# Nanobody substitutions against a LytTR family regulator

The target was a LytTR family two-component transcriptional regulator from Fibrisoma limi.

Target sequence: MDASDNRITSSAFFTVFSDYKQVRIYFDDVLYIEGLKDYAKIFIVSSQYPIVTRSNLKTLFARLPVGQFCRVHQSFIVAIKRITAHQKARLFIGTQEIPVGGRFAKEFERVMNNSY

Starting nanobody, numbered sequentially along the chain: QVQLQESGGGSVQAGGSLTLSCAASGYDEEINAMGWFRQAPGKENEGVAAIYIGDGATTYADSVKGRFTISRDNAKDTVYLRMNSLKPEDTAIYYCASLAWNYGTRRFRVYWGQGTQVTVSS

This is the structural model for those sequences.
């Protein structure tokens, strides 16, 4: 292991406040994020329960690494590497169906290089 | 490009078992995930089971949990769907899909197989 790697300043995670504590969330663990008015549910691989935090999708999306996540609906952000399929105006994260909103479709198609 | 070939479909009676396989082939792409999807007559495609290659995580639709198992051969680009305790409502065309990363274009792409029919009679 190279000791010079300690100059890497990029974070592999972000933190949110949830259930009265700060929770560390690794970007590779995120499946998708659902927006619920003033709250967001962050669904992760390592738990069957989402992490719930007071925030909106616009704020959360700004904190995610460019090119790894896509806002696909007014209520959904998805991790691109966790998409398992897409068809018409919807995609799947694992087996979970997520809608692709009309005003988000052009950016989604650009990101995914659609093969249908 | 990635090409997907399903096999193992057929007809069985309710309570029976089938195992589907999906063989992936292709060059210059890295498969990140593979999944099984199904379309019953008059219905939209629905997710059945999926597996992520990097961390091995699996997911299942609620309607198949405890009955279906997705697995991957470590040495092969092949995934399997073992379907036990089959019901008439499992009748559908089953499709394999994969998410792959193309190193040349630096983009993800989803590939679909041709589908294999599963028919479960009462």
């Amino acid at each position: 292991m190279d000791a010079s790697d300690n100059r890497i300043t990029s974070s592999a995670f972000f933190t949110v406040f949830s259930d009265y504590k700060q929770v560390r969330i690794y970007f590779d663990d995120v499946l998708y994020i659902e927006g619920l008015k003033d709250y967001a549910k962050i669904f992760i691989v390592s738990s069957q329960y989402p992490i719930v935090t007071r925030s909106n999708l616009k704020t959360l999306f700004a904190r995610l690494p460019v090119g790894q996540f896509c806002r696909v609906h007014q209520s959904f952000i998805v991790a691109i590497k966790r998409i398992t399929a897409h068809q018409k105006a919807r995609l799947f994260i694992g087996t979970q169906e997520i809608p692709v909103g009309g005003r988000f479709a052009k950016e989604f198609e650009r990101v995914m290089n659609n093969s249908y | 490009q990635v090409q997907l070939q399903e096999s193992g479909g057929g007809s069985v009676q309710a309570g029976g078992s089938l195992t589907l396989s999906c063989a992936a082939s292709g060059y210059d792409e890295e498969i990140n995930a593979m999944g099984w999807f199904r379309q019953a007559p008059g219905k939209e495609n629905e997710g059945v089971a999926a597996i992520y290659i990097g961390d091995g995580a699996t997911t299942y639709a609620d309607s198949v949990k405890g009955r279906f198992t997705i697995s991957r051969d470590n040495a092969k680009d092949t995934v399997y769907l073992r379907m036990n305790s089959l019901k008439p409502e499992d009748t559908a065309i089953y499709y394999c899909a994969s998410l792959a990363w193309n190193y040349g274009t630096r983009r993800f792409r989803v590939y679909w197989g041709q589908g294999t029919q599963v028919t479960v009679s009462s």

No experiment stands behind these structures or binding outcomes; all are computed predictions.

Mutant 1. Ala97Ile changed a CDR3 alanine that only grazed the target's Thr84 and Ala85. Its predicted effect was to weaken binding greatly. The complex could no longer be placed reliably, perhaps because a branched side chain did not fit where a methyl group had sat.

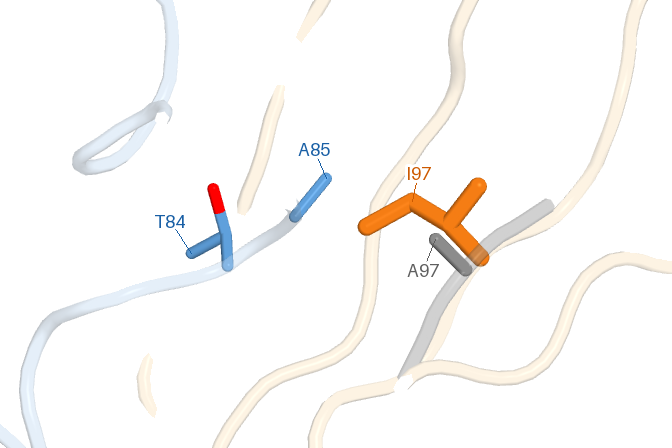
Ala97Ile beside Thr84 and Ala85, with the old side chain gray, the new one orange and target residues blue. Here and below, any dashes link polar atoms that lie close in one sampled model; a bond that most other predictions lack is treated as absent in the text.

Mutant 2. Ala57Gly + Arg109Lys altered two marginal contacts, from CDR2 to the target's Val45 and from CDR3 to its Asn113. In short, the prediction was much worse. No dependable binding mode emerged. Such faint contacts do not explain this, and neither substitution can be singled out.

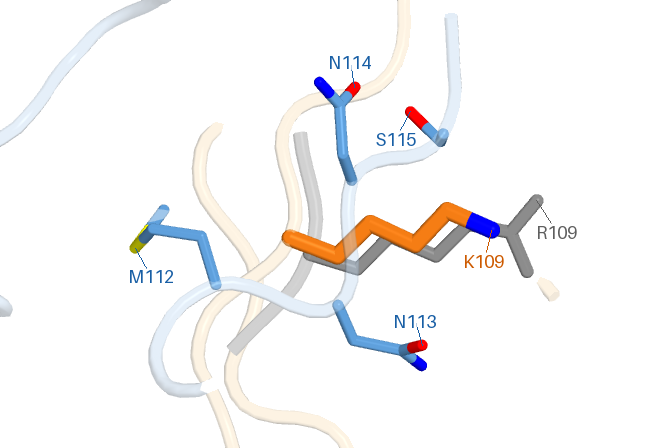
Arg109Lys near the target's Met112 to Ser115, with the mutant laid onto the earlier pose.

Mutant 3. Asp55Ile replaced a CDR2 aspartate that formed a salt bridge with the target's Arg82. The modelled grip loosened sharply, and the pose became uncertain. Isoleucine cannot pair with a positive charge, so that bridge was probably an important anchor.

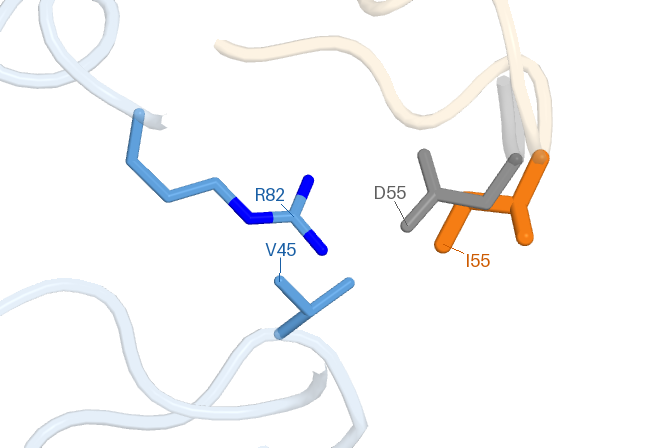
Asp55Ile with the target's Val45 and Arg82, the mutant laid onto the earlier pose.

Mutant 4. Trp101Ile exchanged a CDR3 residue with no lasting target contact. It produced tighter predicted binding and became the running best. Ile101 also stayed clear of the target, but the binder's Phe108 gained a backbone-to-backbone hydrogen bond with the target's Met112. Removing the bulky ring may have let the loop settle differently.

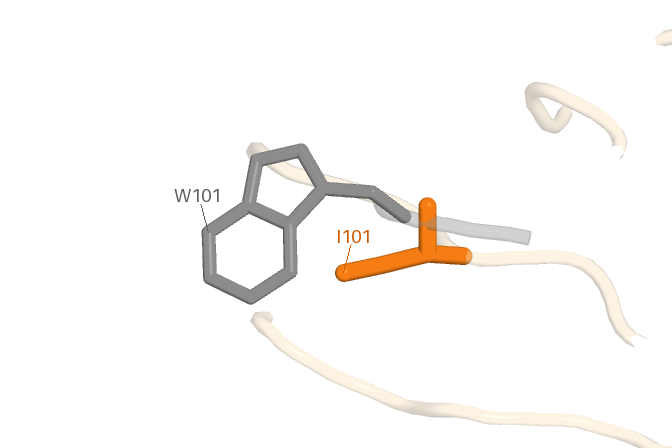
Trp101Ile, with no target residue close enough to draw.

Mutant 5. Val110Thr changed a CDR3 valine resting against the target's Ala85 and His86. It strengthened predicted binding and joined Ile101 in the running best. Threonine kept the Ala85 contact and hydrogen-bonded to both the backbone and side chain of His86. Elsewhere, the binder's Leu99 met the target's Thr84 and its Thr105 bonded to the target's Asn114, while its Asn45 lost a bond to the target's Gln87. The likely advantage was a hydroxyl beside polar partners, delivered within valine's shape.

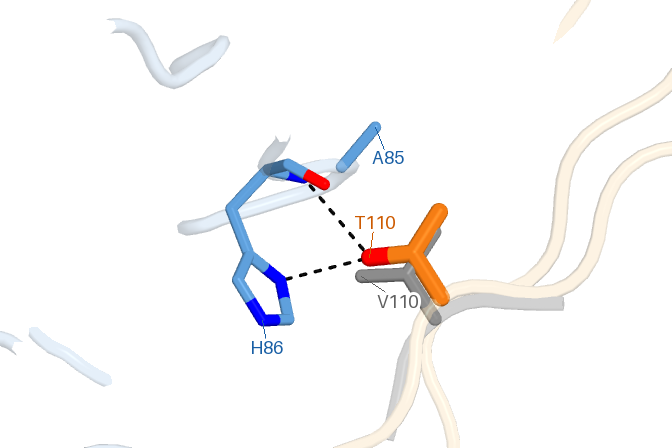
Val110Thr beside the target's Ala85 and His86.

Mutant 6. Thr59Trp replaced a CDR2 threonine that lay against the target's Gly94 and hydrogen-bonded to its Thr95 backbone. In a word, the prediction was worse. Tryptophan reached the target's Leu31, Val45 and Gly94 but gave up the hydrogen bond, and the Thr105 bond to the target's Asn114 also disappeared. The ring may have been too bulky for its extra contacts to pay off.

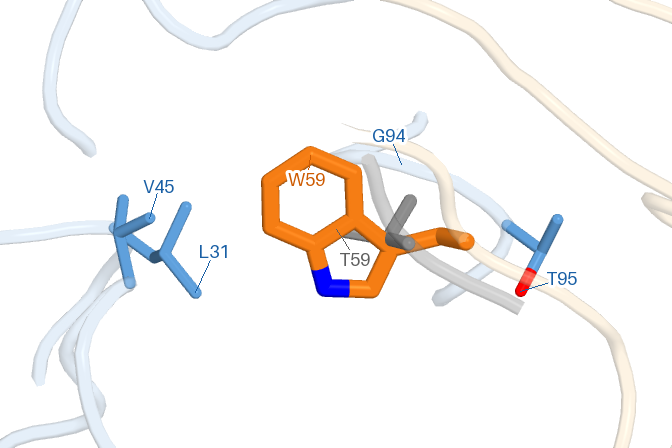
Thr59Trp among the target's Leu31, Val45, Gly94 and Thr95.

Mutant 7. Arg109Ser shortened a residue that now just brushed the target's His86. The computed grip neither tightened nor loosened appreciably, and the running best stood. Serine brushed His86 too, suggesting that the arginine's charge added little. The binder's Thr105 again lost its bond to the target's Asn114, which therefore seemed dispensable.

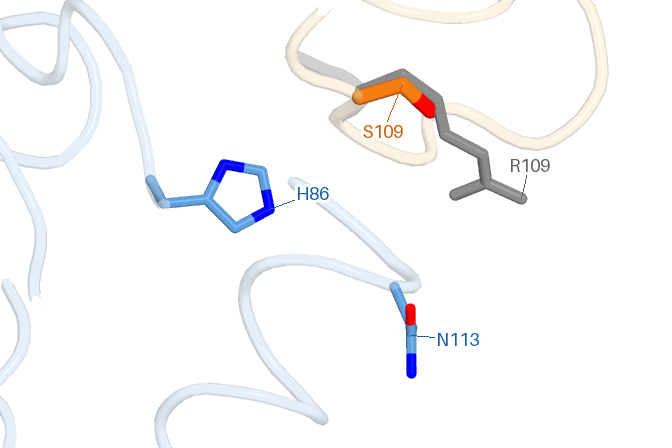
Arg109Ser near the target's His86 and Asn113.

Mutant 8. Ser98Arg enlarged a CDR3 residue in faint contact with the target's Thr84. The result was weaker predicted binding. Arginine found no stable partner on the target, and the Thr105 bond was absent again. The contacts explain little, though a long, charged side chain may have disturbed the loop's base.

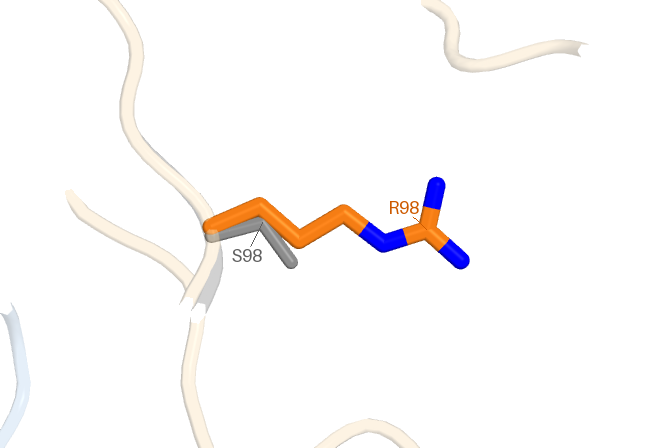
Ser98Arg, with no target residue within drawing range.

Mutant 9. Tyr52Phe removed the hydroxyl from a CDR2 tyrosine that touched the target's Arg82 and Thr84 and hydrogen-bonded to the backbone at Arg82 and Gly94. This left predicted binding about as it was, and tyrosine was retained. Phenylalanine lost both bonds but lay against the target's Leu31 and Arg82, while the binder's Phe37 picked up Thr84. Nonpolar contact plausibly made up the difference.

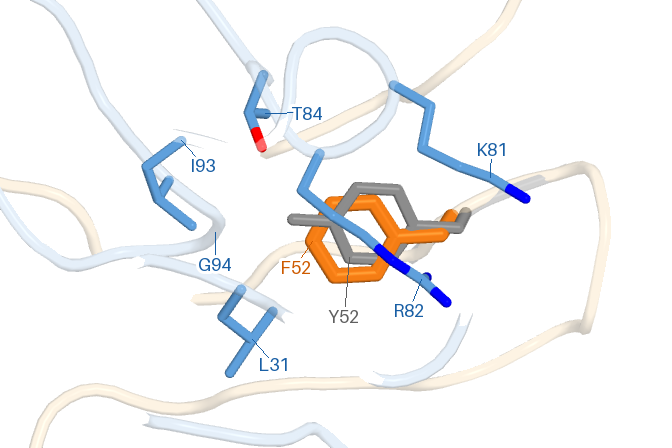
Tyr52Phe with target residues including Leu31, Arg82, Thr84 and Gly94.

Mutant 10. Thr110Met replaced the threonine that touched the target's Ala85 and hydrogen-bonded to its His86. The predicted verdict was far worse. Methionine still touched both residues but lost the hydrogen bonds, and the binder's Leu99 shifted from the target's Thr84 to its Met112. Together with the valine comparison, this suggested that the site favors a compact, polar side chain.

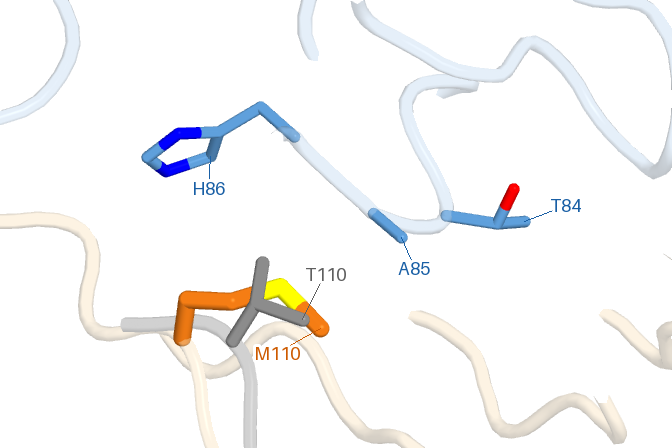
Thr110Met beside the target's Thr84, Ala85 and His86.

Mutant 11. Arg106Gly removed a CDR3 side chain lying against the target's Asn114. The modelled grip stayed much the same, so arginine remained. Glycine scarcely reached Asn114, implying that this contact contributed little in that arrangement of the loop.

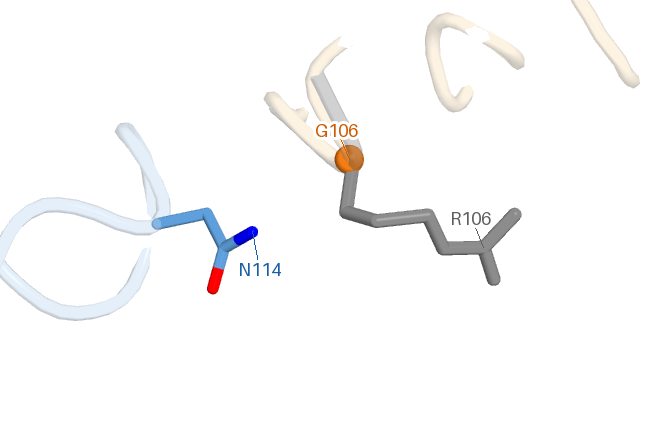
Arg106Gly beside the target's Asn114.

Mutant 12. Ala50Asp changed a CDR2 alanine nestled against the target's Thr84 and Gly94. It produced much weaker predicted binding, with no trustworthy pose. A carboxylate here would probably be both crowded and stripped of water, without a compensating charge.

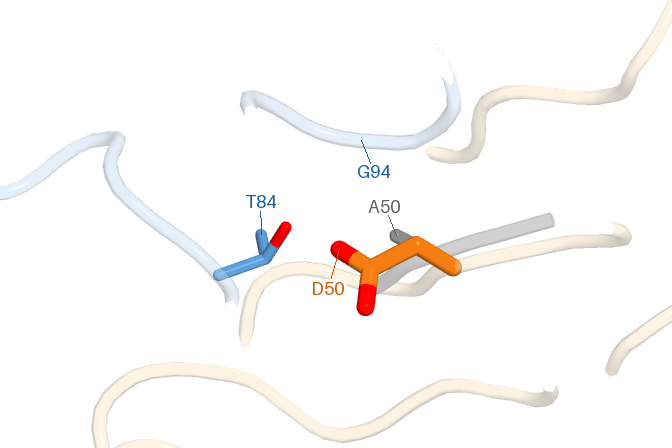
Ala50Asp with the target's Thr84 and Gly94.

Mutant 13. Thr59Ile + Phe108Leu changed the threonine contacting the target's Gly94 and Thr95, and the CDR3 phenylalanine that touched its Ile80 and Met112 and bonded to the Met112 backbone. The pair strengthened predicted binding and was carried into the running best. Ile59 traded the Thr95 bond for contact with the target's Leu31, keeping Gly94. Leu108 left Ile80, kept both Met112 interactions and reached the target's Ser115, to which the binder's Arg106 now made a backbone-to-backbone hydrogen bond. This came despite the binder's Glu44 losing its salt bridge to the target's Arg90 and sitting near the like-charged Glu97. Medium-sized aliphatic side chains may have fitted better, but neither substitution was tested alone.

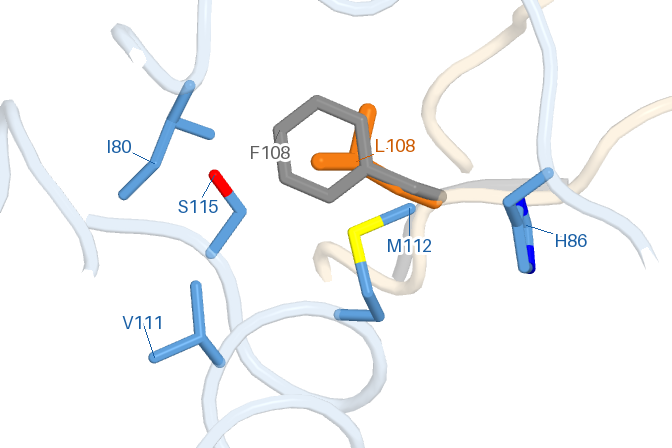
Phe108Leu with target residues including Ile80, Met112 and Ser115.

Mutant 14. Arg106Ser + Leu108Val altered the residues whose backbones bonded to the target's Ser115 and Met112, respectively. Put briefly, the prediction was much worse. Both bonds vanished: Ser106 only skimmed the target, and Val108 touched its Met112 and Tyr116. The binder's Glu44 regained the target's Arg90 and escaped Glu97, yet this did not rescue the mutant. The lost backbone pairing probably mattered more, though the blame cannot be divided between the substitutions.

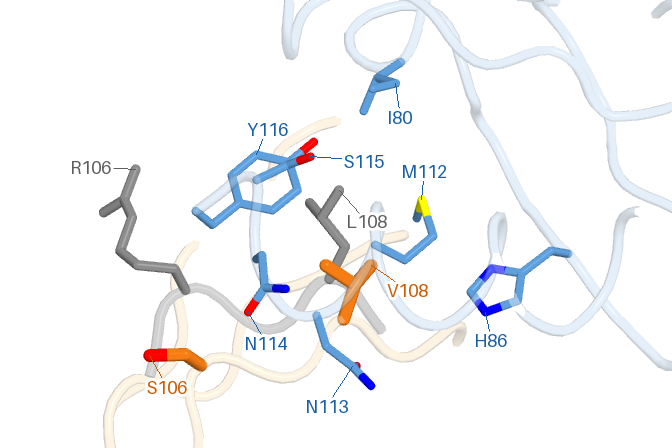
Arg106Ser + Leu108Val with target residues including Met112, Ser115 and Tyr116.

Mutant 15. Arg106Ile changed only the arginine that lay against the target's Ser115 and bonded to its backbone. The computed grip loosened greatly. Isoleucine made no lasting contact, and the binder's Leu108 also lost Ser115. Glycine had been tolerated before that backbone bond formed, so either the position had become more important or isoleucine's branching disfavored the loop's shape.

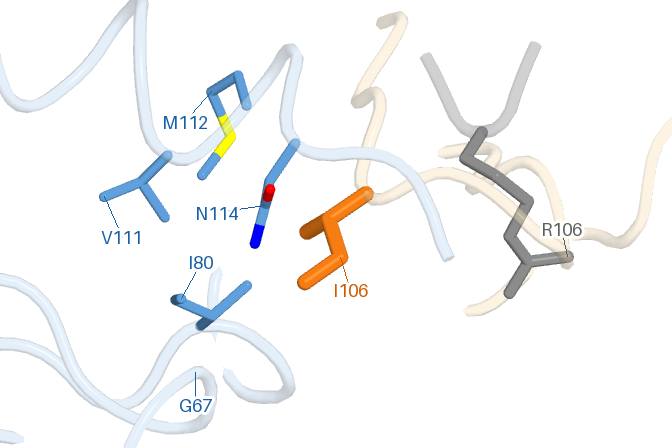
Arg106Ile with target residues including Ile80, Met112 and Asn114, the old binder laid onto the new pose.

Mutant 16. Leu108Asp replaced the leucine that touched the target's Met112 and Ser115 and bonded to the Met112 backbone. The result was far weaker predicted binding. Aspartate kept only a glancing contact with Met112, while the binder's Arg106 lost its bond to Ser115 and its Thr110 lost the bond to the His86 side chain. A charge beside the nonpolar methionine likely unseated this whole stretch of CDR3.

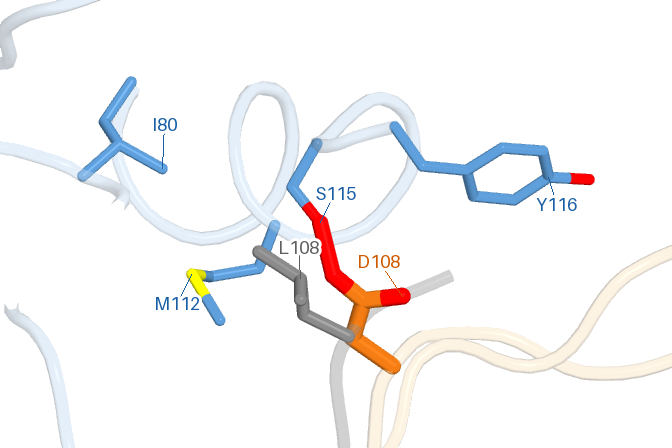
Leu108Asp among the target's Ile80, Met112, Ser115 and Tyr116.

Mutant 17. Ala33Leu enlarged a CDR1 alanine sitting against the target's Thr84. It weakened predicted binding severely and left the pose unresolved. As with the binder's Ala50 and Ala97, there was probably little spare room facing Thr84.

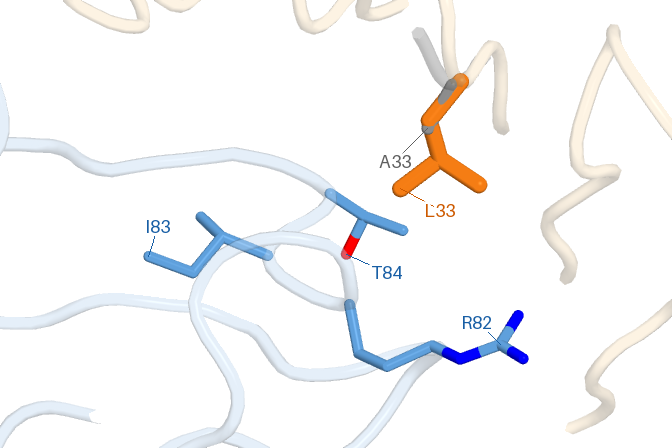
Ala33Leu beside the target's Arg82, Ile83 and Thr84, with the mutant laid onto the earlier pose.

The overall best was mutant 13, carrying Thr59Ile + Trp101Ile + Phe108Leu + Val110Thr. Its interface was modelled with confidence, and its predicted binding was far better than the starting nanobody's.

Final sequence: QVQLQESGGGSVQAGGSLTLSCAASGYDEEINAMGWFRQAPGKENEGVAAIYIGDGATIYADSVKGRFTISRDNAKDTVYLRMNSLKPEDTAIYYCASLAINYGTRRLRTYWGQGTQVTVSS

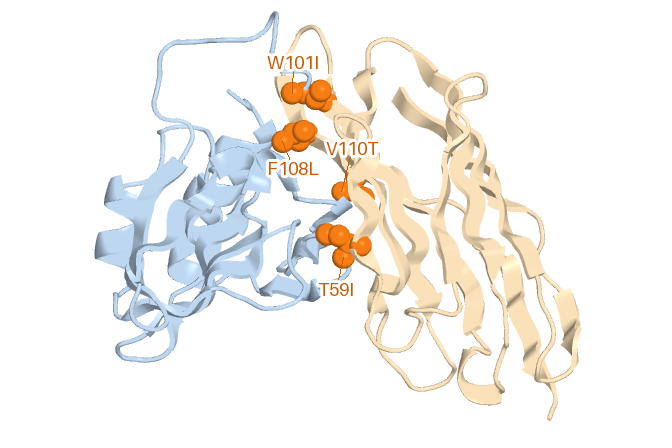
The final complex, with the target pale blue, the binder pale orange and the side chains that differ from the start as orange spheres.

For this target, the predictions favored small binder residues around its Thr84 and Ala85: alanine at 33, 50 and 97, and serine at 98. The target's Arg82 was served by an acidic partner at binder position 55 and an aromatic ring at 52, whose hydroxyl was optional. Its His86 favored the compact, hydrogen-bonding threonine at 110. The best design also placed isoleucine at 59 against the target's Leu31 and Gly94, and leucine at 108 against its Met112, a pair supported only jointly. The backbones of the binder's Arg106 and Leu108 bonded to the target's Ser115 and Met112, and isoleucine was preferred to tryptophan at 101, away from the contact surface. The predictions argued against added bulk facing Thr84, aspartate at 50 or 108, tryptophan at 59, methionine at 110, isoleucine at 55 or 106, and changes that break CDR3's backbone pairing with the target.